The target is a DUF4180 domain-containing protein from Aeromicrobium.

Target sequence: MTDEHVVTVYGTPVMVCAPDGLPLDTDGAATELVGEAIGQRAEIVVVPTERLTDDFFDLGTGTADVFAQKFGTYRMRLAVVGDIAQRVAGSDRLAEWVDASNRGQSLWFCPTFDDFQARLDRRRPTPPM

Starting minibinder: EPNLTPSEREEEREKTEFTKEIMKPVDKAMNIVMELVAILNELGGGKSPRIRRGLEILDRIQEGLNEFLDILFN

The two are predicted to dock like this:
């Protein structure tokens, strides 16, 4: 059984990572994940919070920046799905970064997959002028 | 669309594996480019015309690698 599968959400191919498995926010794992997504023609990768280390949510480590930058380098959108309310409540820096990220299109933080789907429907980008 | 035949499923697996093999050296190249970008930004970024031109060249290299992947796999 593979850890990933691709579903079409409002016409967009999305690769959804299983919540069980090794952390994905290491460089080797992130590269394989992006390669799998490219090979599957995915435009968005959904990463459950269960697949991310505590270092991801501690912005001082740089882990989140490195992970997100990997996806941006390959023009892959990323959605982190899971409940991070406790982490956000404990860090003003994380709260601000999550808010700023959610205002864009490249990286989203969504509490559930249903929220991700609803947001994707509402936030379909208008082509740049 | 009907489910893929066994032969069609094997083709899809081979395409994905081919993509993963190409990604290994491409990702190494991207990591080197990103390291150079970080160094140039530390050295002054866009304040020096020479460094600014270097950053522009590195950006074009990243774009070229993404175009290479796009053409090869789409």
């Amino acid at each position: 059984m593979t850890d990933e599968h691709v579903v079409t959400v409002y016409g967009t191919p999305v690769m959804v990572c299983a919540p069980d498995g090794l952390p994905l926010d290491t460089d080797g794992a992130a590269t394989e994940l992006v390669g799998e997504a490219i090979g599957q023609r995915a435009e968005i990768v959904v990463v459950p919070t269960e697949r991310l280390t505590d270092d991801f949510f501690d912005l001082g480590t740089g882990t989140a920046d490195v992970f997100a930058q990997k996806f941006g380098t390959y023009r892959m959108r990323l959605a982190v799905v899971g409940d991070i309310a406790q982490r956000v409540a404990g860090s003003d820096r994380l709260a601000e970064w999550v808010d700023a990220s959610n205002r864009g299109q490249s990286l989203w933080f969504c509490p559930t997959f249903d929220d991700f789907q609803a947001r994707l429907d509402r936030r379909r980008p208008t082509p740049p002028m | 669309e009907p489910n893929l035949t066994p032969s069609e499923r094997e083709e899809e697996r081979e395409k994905t594996e081919f993509t993963k093999e190409i990604m290994k050296p491409v990702d190494k190249a991207m990591n080197i480019v990103m390291e150079l970008v970080a160094i140039l930004n530390e050295l002054g970024g866009g304040k020096s015309p020479r460094i600014r031109r270097g950053l522009e060249i590195l950006d074009r290299i990243q774009e070229g690698l993404n175009e290479f992947l796009d053409i090869l796999f789409n």

All structures and binding effects here are predictions from modelled interfaces, not measurements.

The first mutant changes asparagine 66 to leucine in the binder's second helix, where the asparagine hydrogen-bonds to the backbone of target Thr73 and rests against target Arg75. This variant is predicted to bind far more strongly than the start and becomes the running best. Leu66 lies against target Tyr74 and Arg75, while binder Gln62 takes over the backbone hydrogen bond and also engages Arg75. Leucine probably offers the aromatic ring a better nonpolar partner.

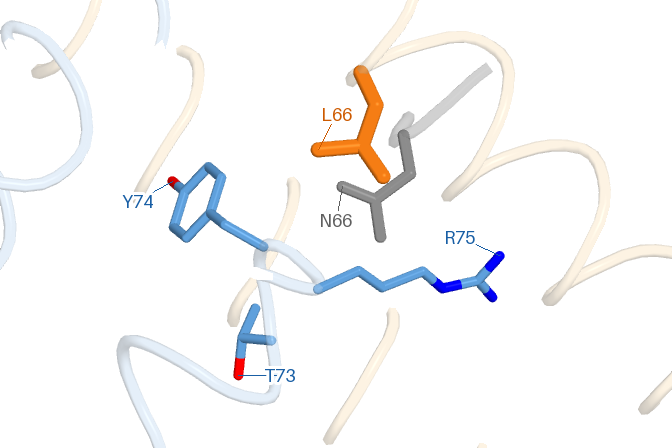
Asparagine 66 to leucine beside target Thr73, Tyr74 and Arg75, with the old side chain gray, the new one orange and target residues blue. Dashes in these pictures mark polar contacts in a single prediction; the text goes by what most predictions agree on, which may be fewer bonds.

Near the end of that helix, phenylalanine 73 to tyrosine alters a ring covering target Gly35, Ile38 and Gly39. In predicted binding, this is a large step backward. The binder shifts, and Tyr73 keeps Ile38 but trades the glycines for target Arg41. The hydroxyl may be hard to accommodate against that flat stretch of helix.

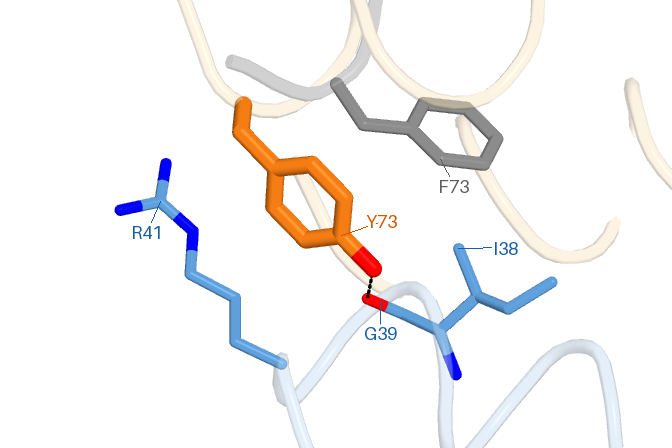
Phenylalanine 73 to tyrosine near target Ile38, Gly39 and Arg41, with the old binder laid onto the new pose.

Asparagine 41 to glutamate changes a first-helix residue with no persistent target contact. The modelled hold stays about as it was, and the mutation is not kept. Glutamate finds no partner either, presumably because it lies outside the interface.

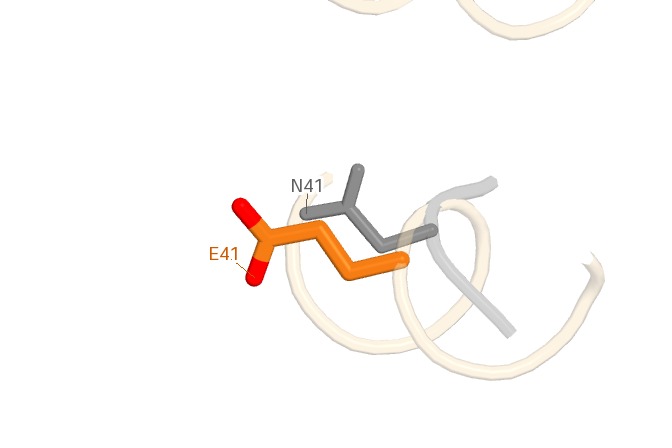
Asparagine 41 to glutamate, with no target residue close enough to draw.

The next mutant pairs threonine 19 to leucine with glutamate 63 to aspartate. Thr19, in the first helix, touches target Gly35; Glu63, in the second, lies along target Arg75 and forms a salt bridge with it. The computed verdict is strongly destabilizing. Leu19 makes no lasting contact, and Asp63 keeps the bridge but loses the packing, plausibly because it is shorter. Either mutation could be responsible.

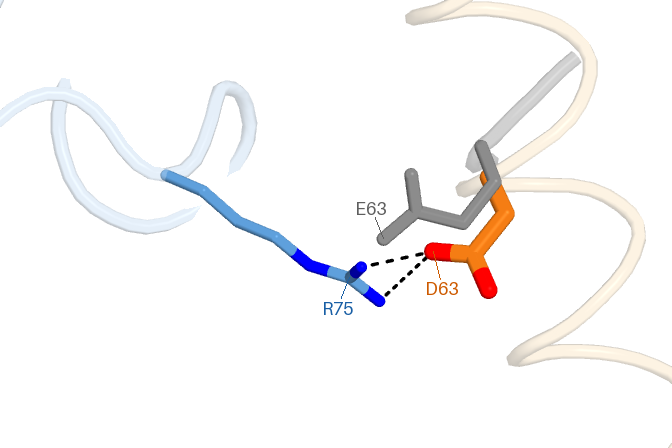
Glutamate 63 to aspartate beside target Arg75.

Leucine 69 to tryptophan replaces a second-helix residue nestled against target Ile38 and Tyr74. In the prediction, it performs far worse than the running best. No reliable binding arrangement emerges, so I can only infer that the indole is too large for the space.

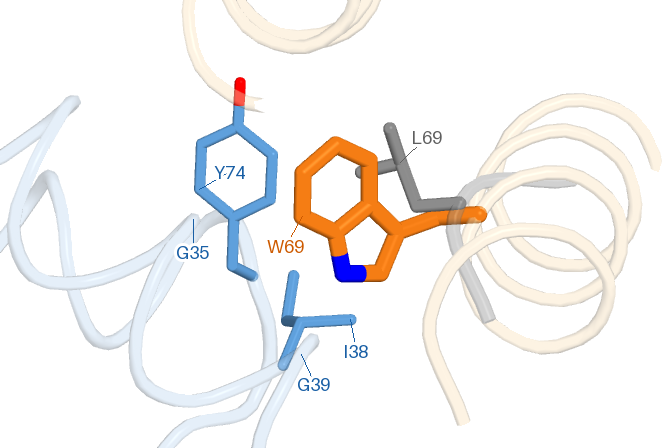
Leucine 69 to tryptophan, laid onto the earlier pose near target Gly35, Ile38, Gly39 and Tyr74.

Aspartate 59 to serine, together with glutamate 63 to aspartate, changes second-helix acids that both pair with target Arg75. This mutant is expected to bind less strongly than the running best. Ser59 only grazes the arginine, while Asp63 again retains just its salt bridge. Reduced charge complementarity and packing may both contribute.

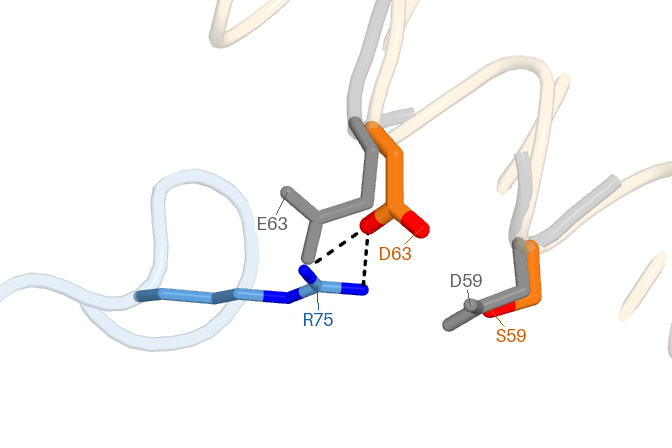
Aspartate 59 to serine and glutamate 63 to aspartate around target Arg75.

In the first helix, methionine 30 to phenylalanine alters a side chain resting on target Thr73 and Tyr74. For modelled binding, it is a major setback. The ring reaches the same residues, but the binder moves, losing the bridge from its Asp59 to target Arg75 and the backbone hydrogen bond made by its Gln62. A rigid ring apparently cannot settle where flexible methionine does.

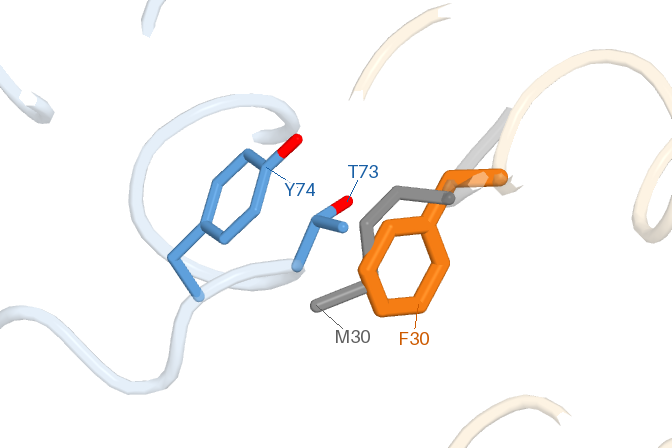
Methionine 30 to phenylalanine beside target Thr73 and Tyr74.

A turn away comes aspartate 27 to leucine. The binder's aspartate hydrogen-bonds to target Thr31 and Tyr74 and forms a salt bridge with target Lys70. The mutation leaves the predicted hold much looser. The binder cannot be placed with confidence, probably because leucine can supply none of those polar interactions.

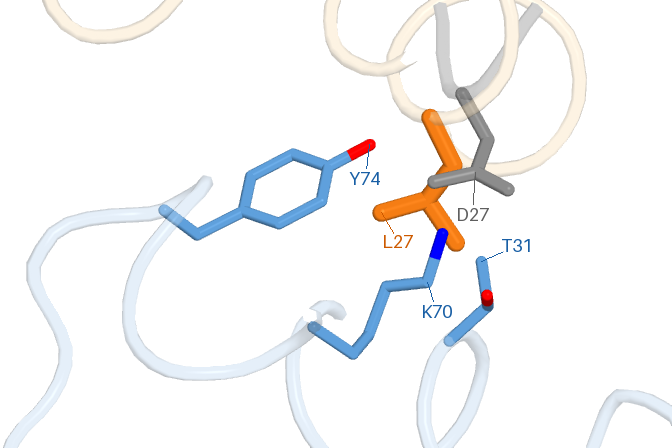
Aspartate 27 to leucine, laid onto the earlier pose near target Thr31, Lys70 and Tyr74.

Aspartate 27 to isoleucine with phenylalanine 73 to tyrosine changes both that polar site and the ring over the target's glycines. The pair is computed to be severely destabilizing, and the binder's position is uncertain. Isoleucine likely shares leucine's problem, although Tyr73 is already costly alone.

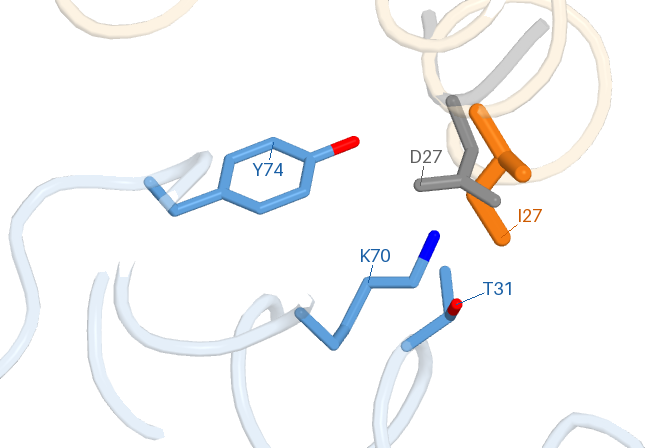
Aspartate 27 to isoleucine, laid onto the earlier pose near target Thr31, Lys70 and Tyr74.

Valine 26 to glutamate changes a first-helix residue that only brushes target Tyr74. The mutant fares far worse than the running best in the prediction and has no dependable pose. So slight a contact does not explain this; perhaps the charge lands somewhere partly buried.

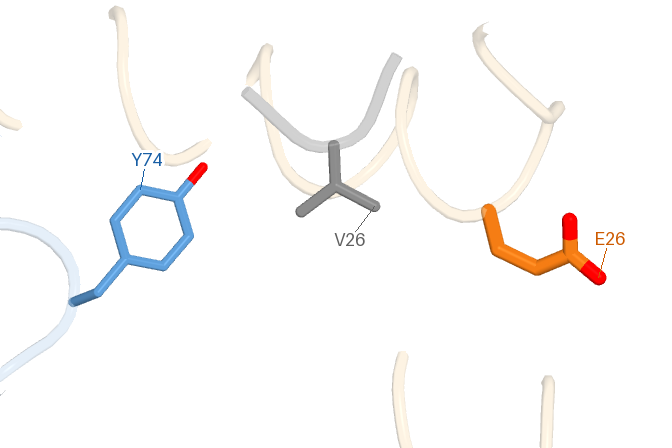
Valine 26 to glutamate, laid onto the earlier pose near target Tyr74.

Glutamate 1 to isoleucine comes with leucine 66 to tyrosine. The binder's N-terminal residue has no regular partner, whereas Leu66 sits against target Tyr74 and Arg75. This variant is predicted to bind far less strongly than the running best. Its placement is unresolved; I suspect the bulk of tyrosine, but the mutations are not tested separately.

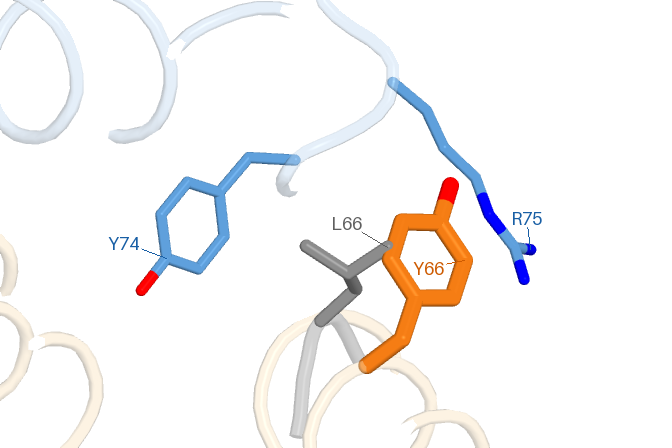
Leucine 66 to tyrosine beside target Tyr74 and Arg75.

Threonine 16 to arginine and threonine 19 to arginine sit on neighbouring turns of the first helix. Thr16 has no stable contact, and Thr19 touches target Gly35. In predicted binding, the pair is an improvement, and it joins Leu66 in the running best. Both arginines form salt bridges with target Glu36; Arg16 also pairs with target Glu4, and Arg19 lies over target Gly39. Long, positive side chains seem to suit this acidic patch, though neither can take the credit alone.

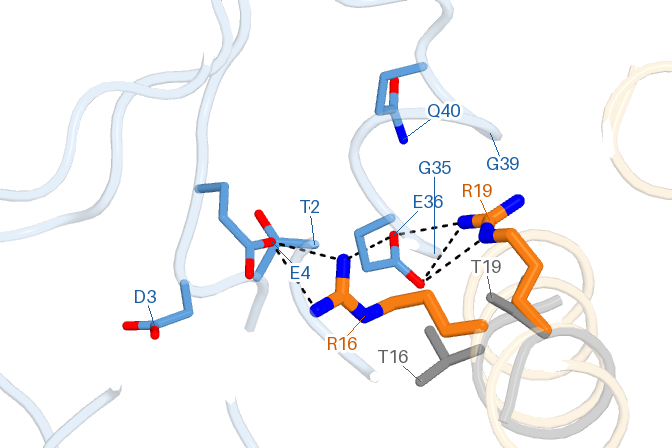
Threonines 16 and 19 to arginine, with target residues including Glu4, Gly35, Glu36 and Gly39.

On that background, leucine 66 to valine and leucine 69 to phenylalanine change residues that share target Tyr74 and touch target Arg75 and Ile38, respectively. The modelled hold becomes much looser. Val66 scarcely reaches the target, Phe69 trades Tyr74 for target Gly35, and binder Phe73 loses Gly35 and Ile38. One replacement may be too short and the other too bulky.

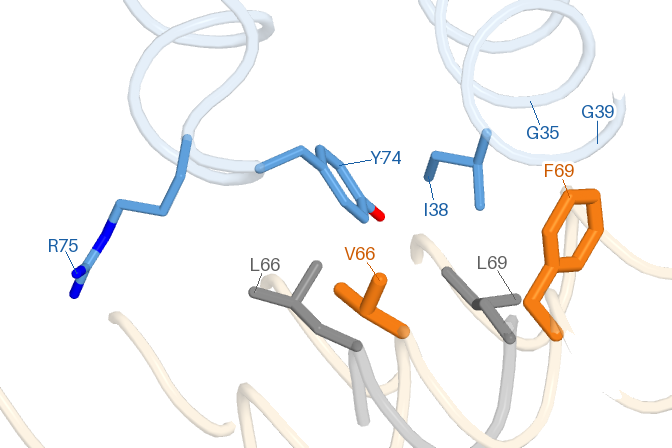
Leucine 66 to valine and leucine 69 to phenylalanine among target Gly35, Ile38, Gly39, Tyr74 and Arg75.

Leucine 69 to phenylalanine alone isolates the change against target Ile38 and Tyr74. The computed effect is again strongly destabilizing. Phe69 occupies target Gly35 and Ile38, while binder Phe73 loses both, along with target Gly39. The new ring appears to displace its neighbour, and the damage needs no help from Val66.

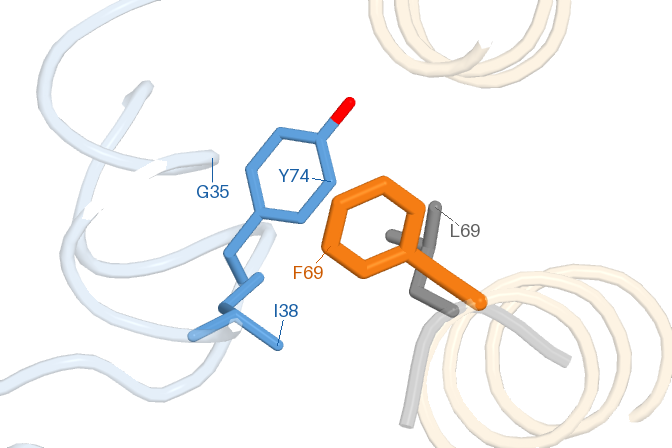
Leucine 69 to phenylalanine beside target Gly35, Ile38 and Tyr74.

Methionine 23 to histidine replaces a first-helix side chain spanning target Thr31, Gly35 and Tyr74. It is predicted to perform worse than the running best. His23 gains a hydrogen bond to Tyr74 but gives up Gly35, and binder Arg19 loses its bridge to target Glu36. The new bond apparently does not make up for methionine's nonpolar reach.

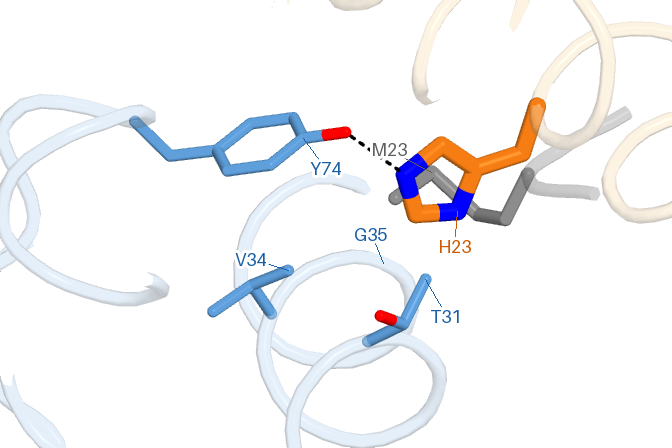
Methionine 23 to histidine near target Thr31, Val34, Gly35 and Tyr74.

Glutamate 63 to methionine and aspartate 70 to valine both fall in the second helix. Glu63 pairs with target Arg75, while Asp70 lightly contacts target Ile38 and Arg41. Predicted binding is essentially unchanged, so the running best stands. Met63 still lies along Arg75, Val70 skims Ile38, and binder Asn74 gains a hydrogen bond to Arg41. Packing may matter more than charge at position 63, unless the second mutation masks a loss.

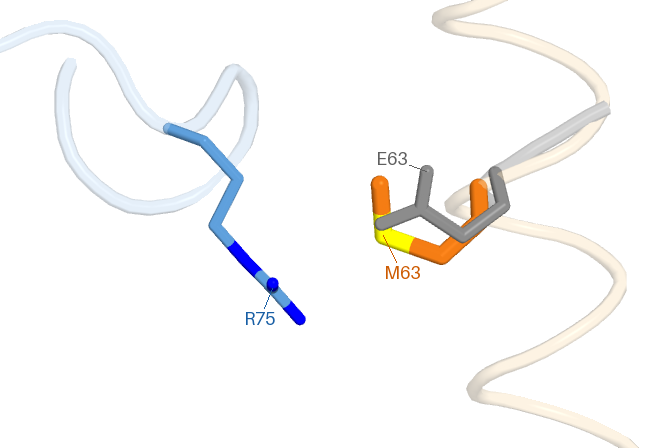
Glutamate 63 to methionine beside target Arg75.

The best design overall carries asparagine 66 to leucine, threonine 16 to arginine and threonine 19 to arginine. Its interface is confidently modelled, and its predicted binding is far better than that of the start.

Final sequence: EPNLTPSEREEEREKREFRKEIMKPVDKAMNIVMELVAILNELGGGKSPRIRRGLEILDRIQEGLLEFLDILFN

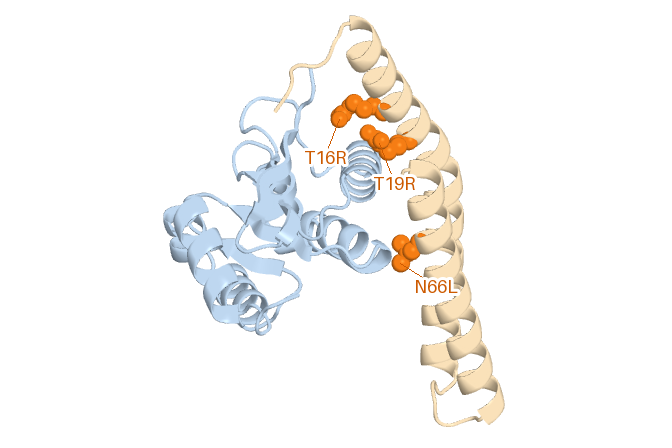
The final complex, with the target pale blue, the binder pale orange and side chains that differ from the start as orange spheres.

The predictions favor a binder that covers target Tyr74, Ile38 and the nearby glycines with closely fitted nonpolar side chains: leucines at 66 and 69, methionines at 23 and 30, and phenylalanine at 73. They also favor specific polar partners: aspartate at binder position 27 for target Thr31, Lys70 and Tyr74, and arginines at 16 and 19 for the acidic patch around target Glu36. Target Arg75 is well served by binder Asp59, Gln62 and a side chain at 63 long enough to lie alongside it. The predictions argue against aromatic rings at binder positions 30 and 69, and probably 66, as well as tyrosine at 73, histidine at 23, glutamate at 26 and a nonpolar residue at 27.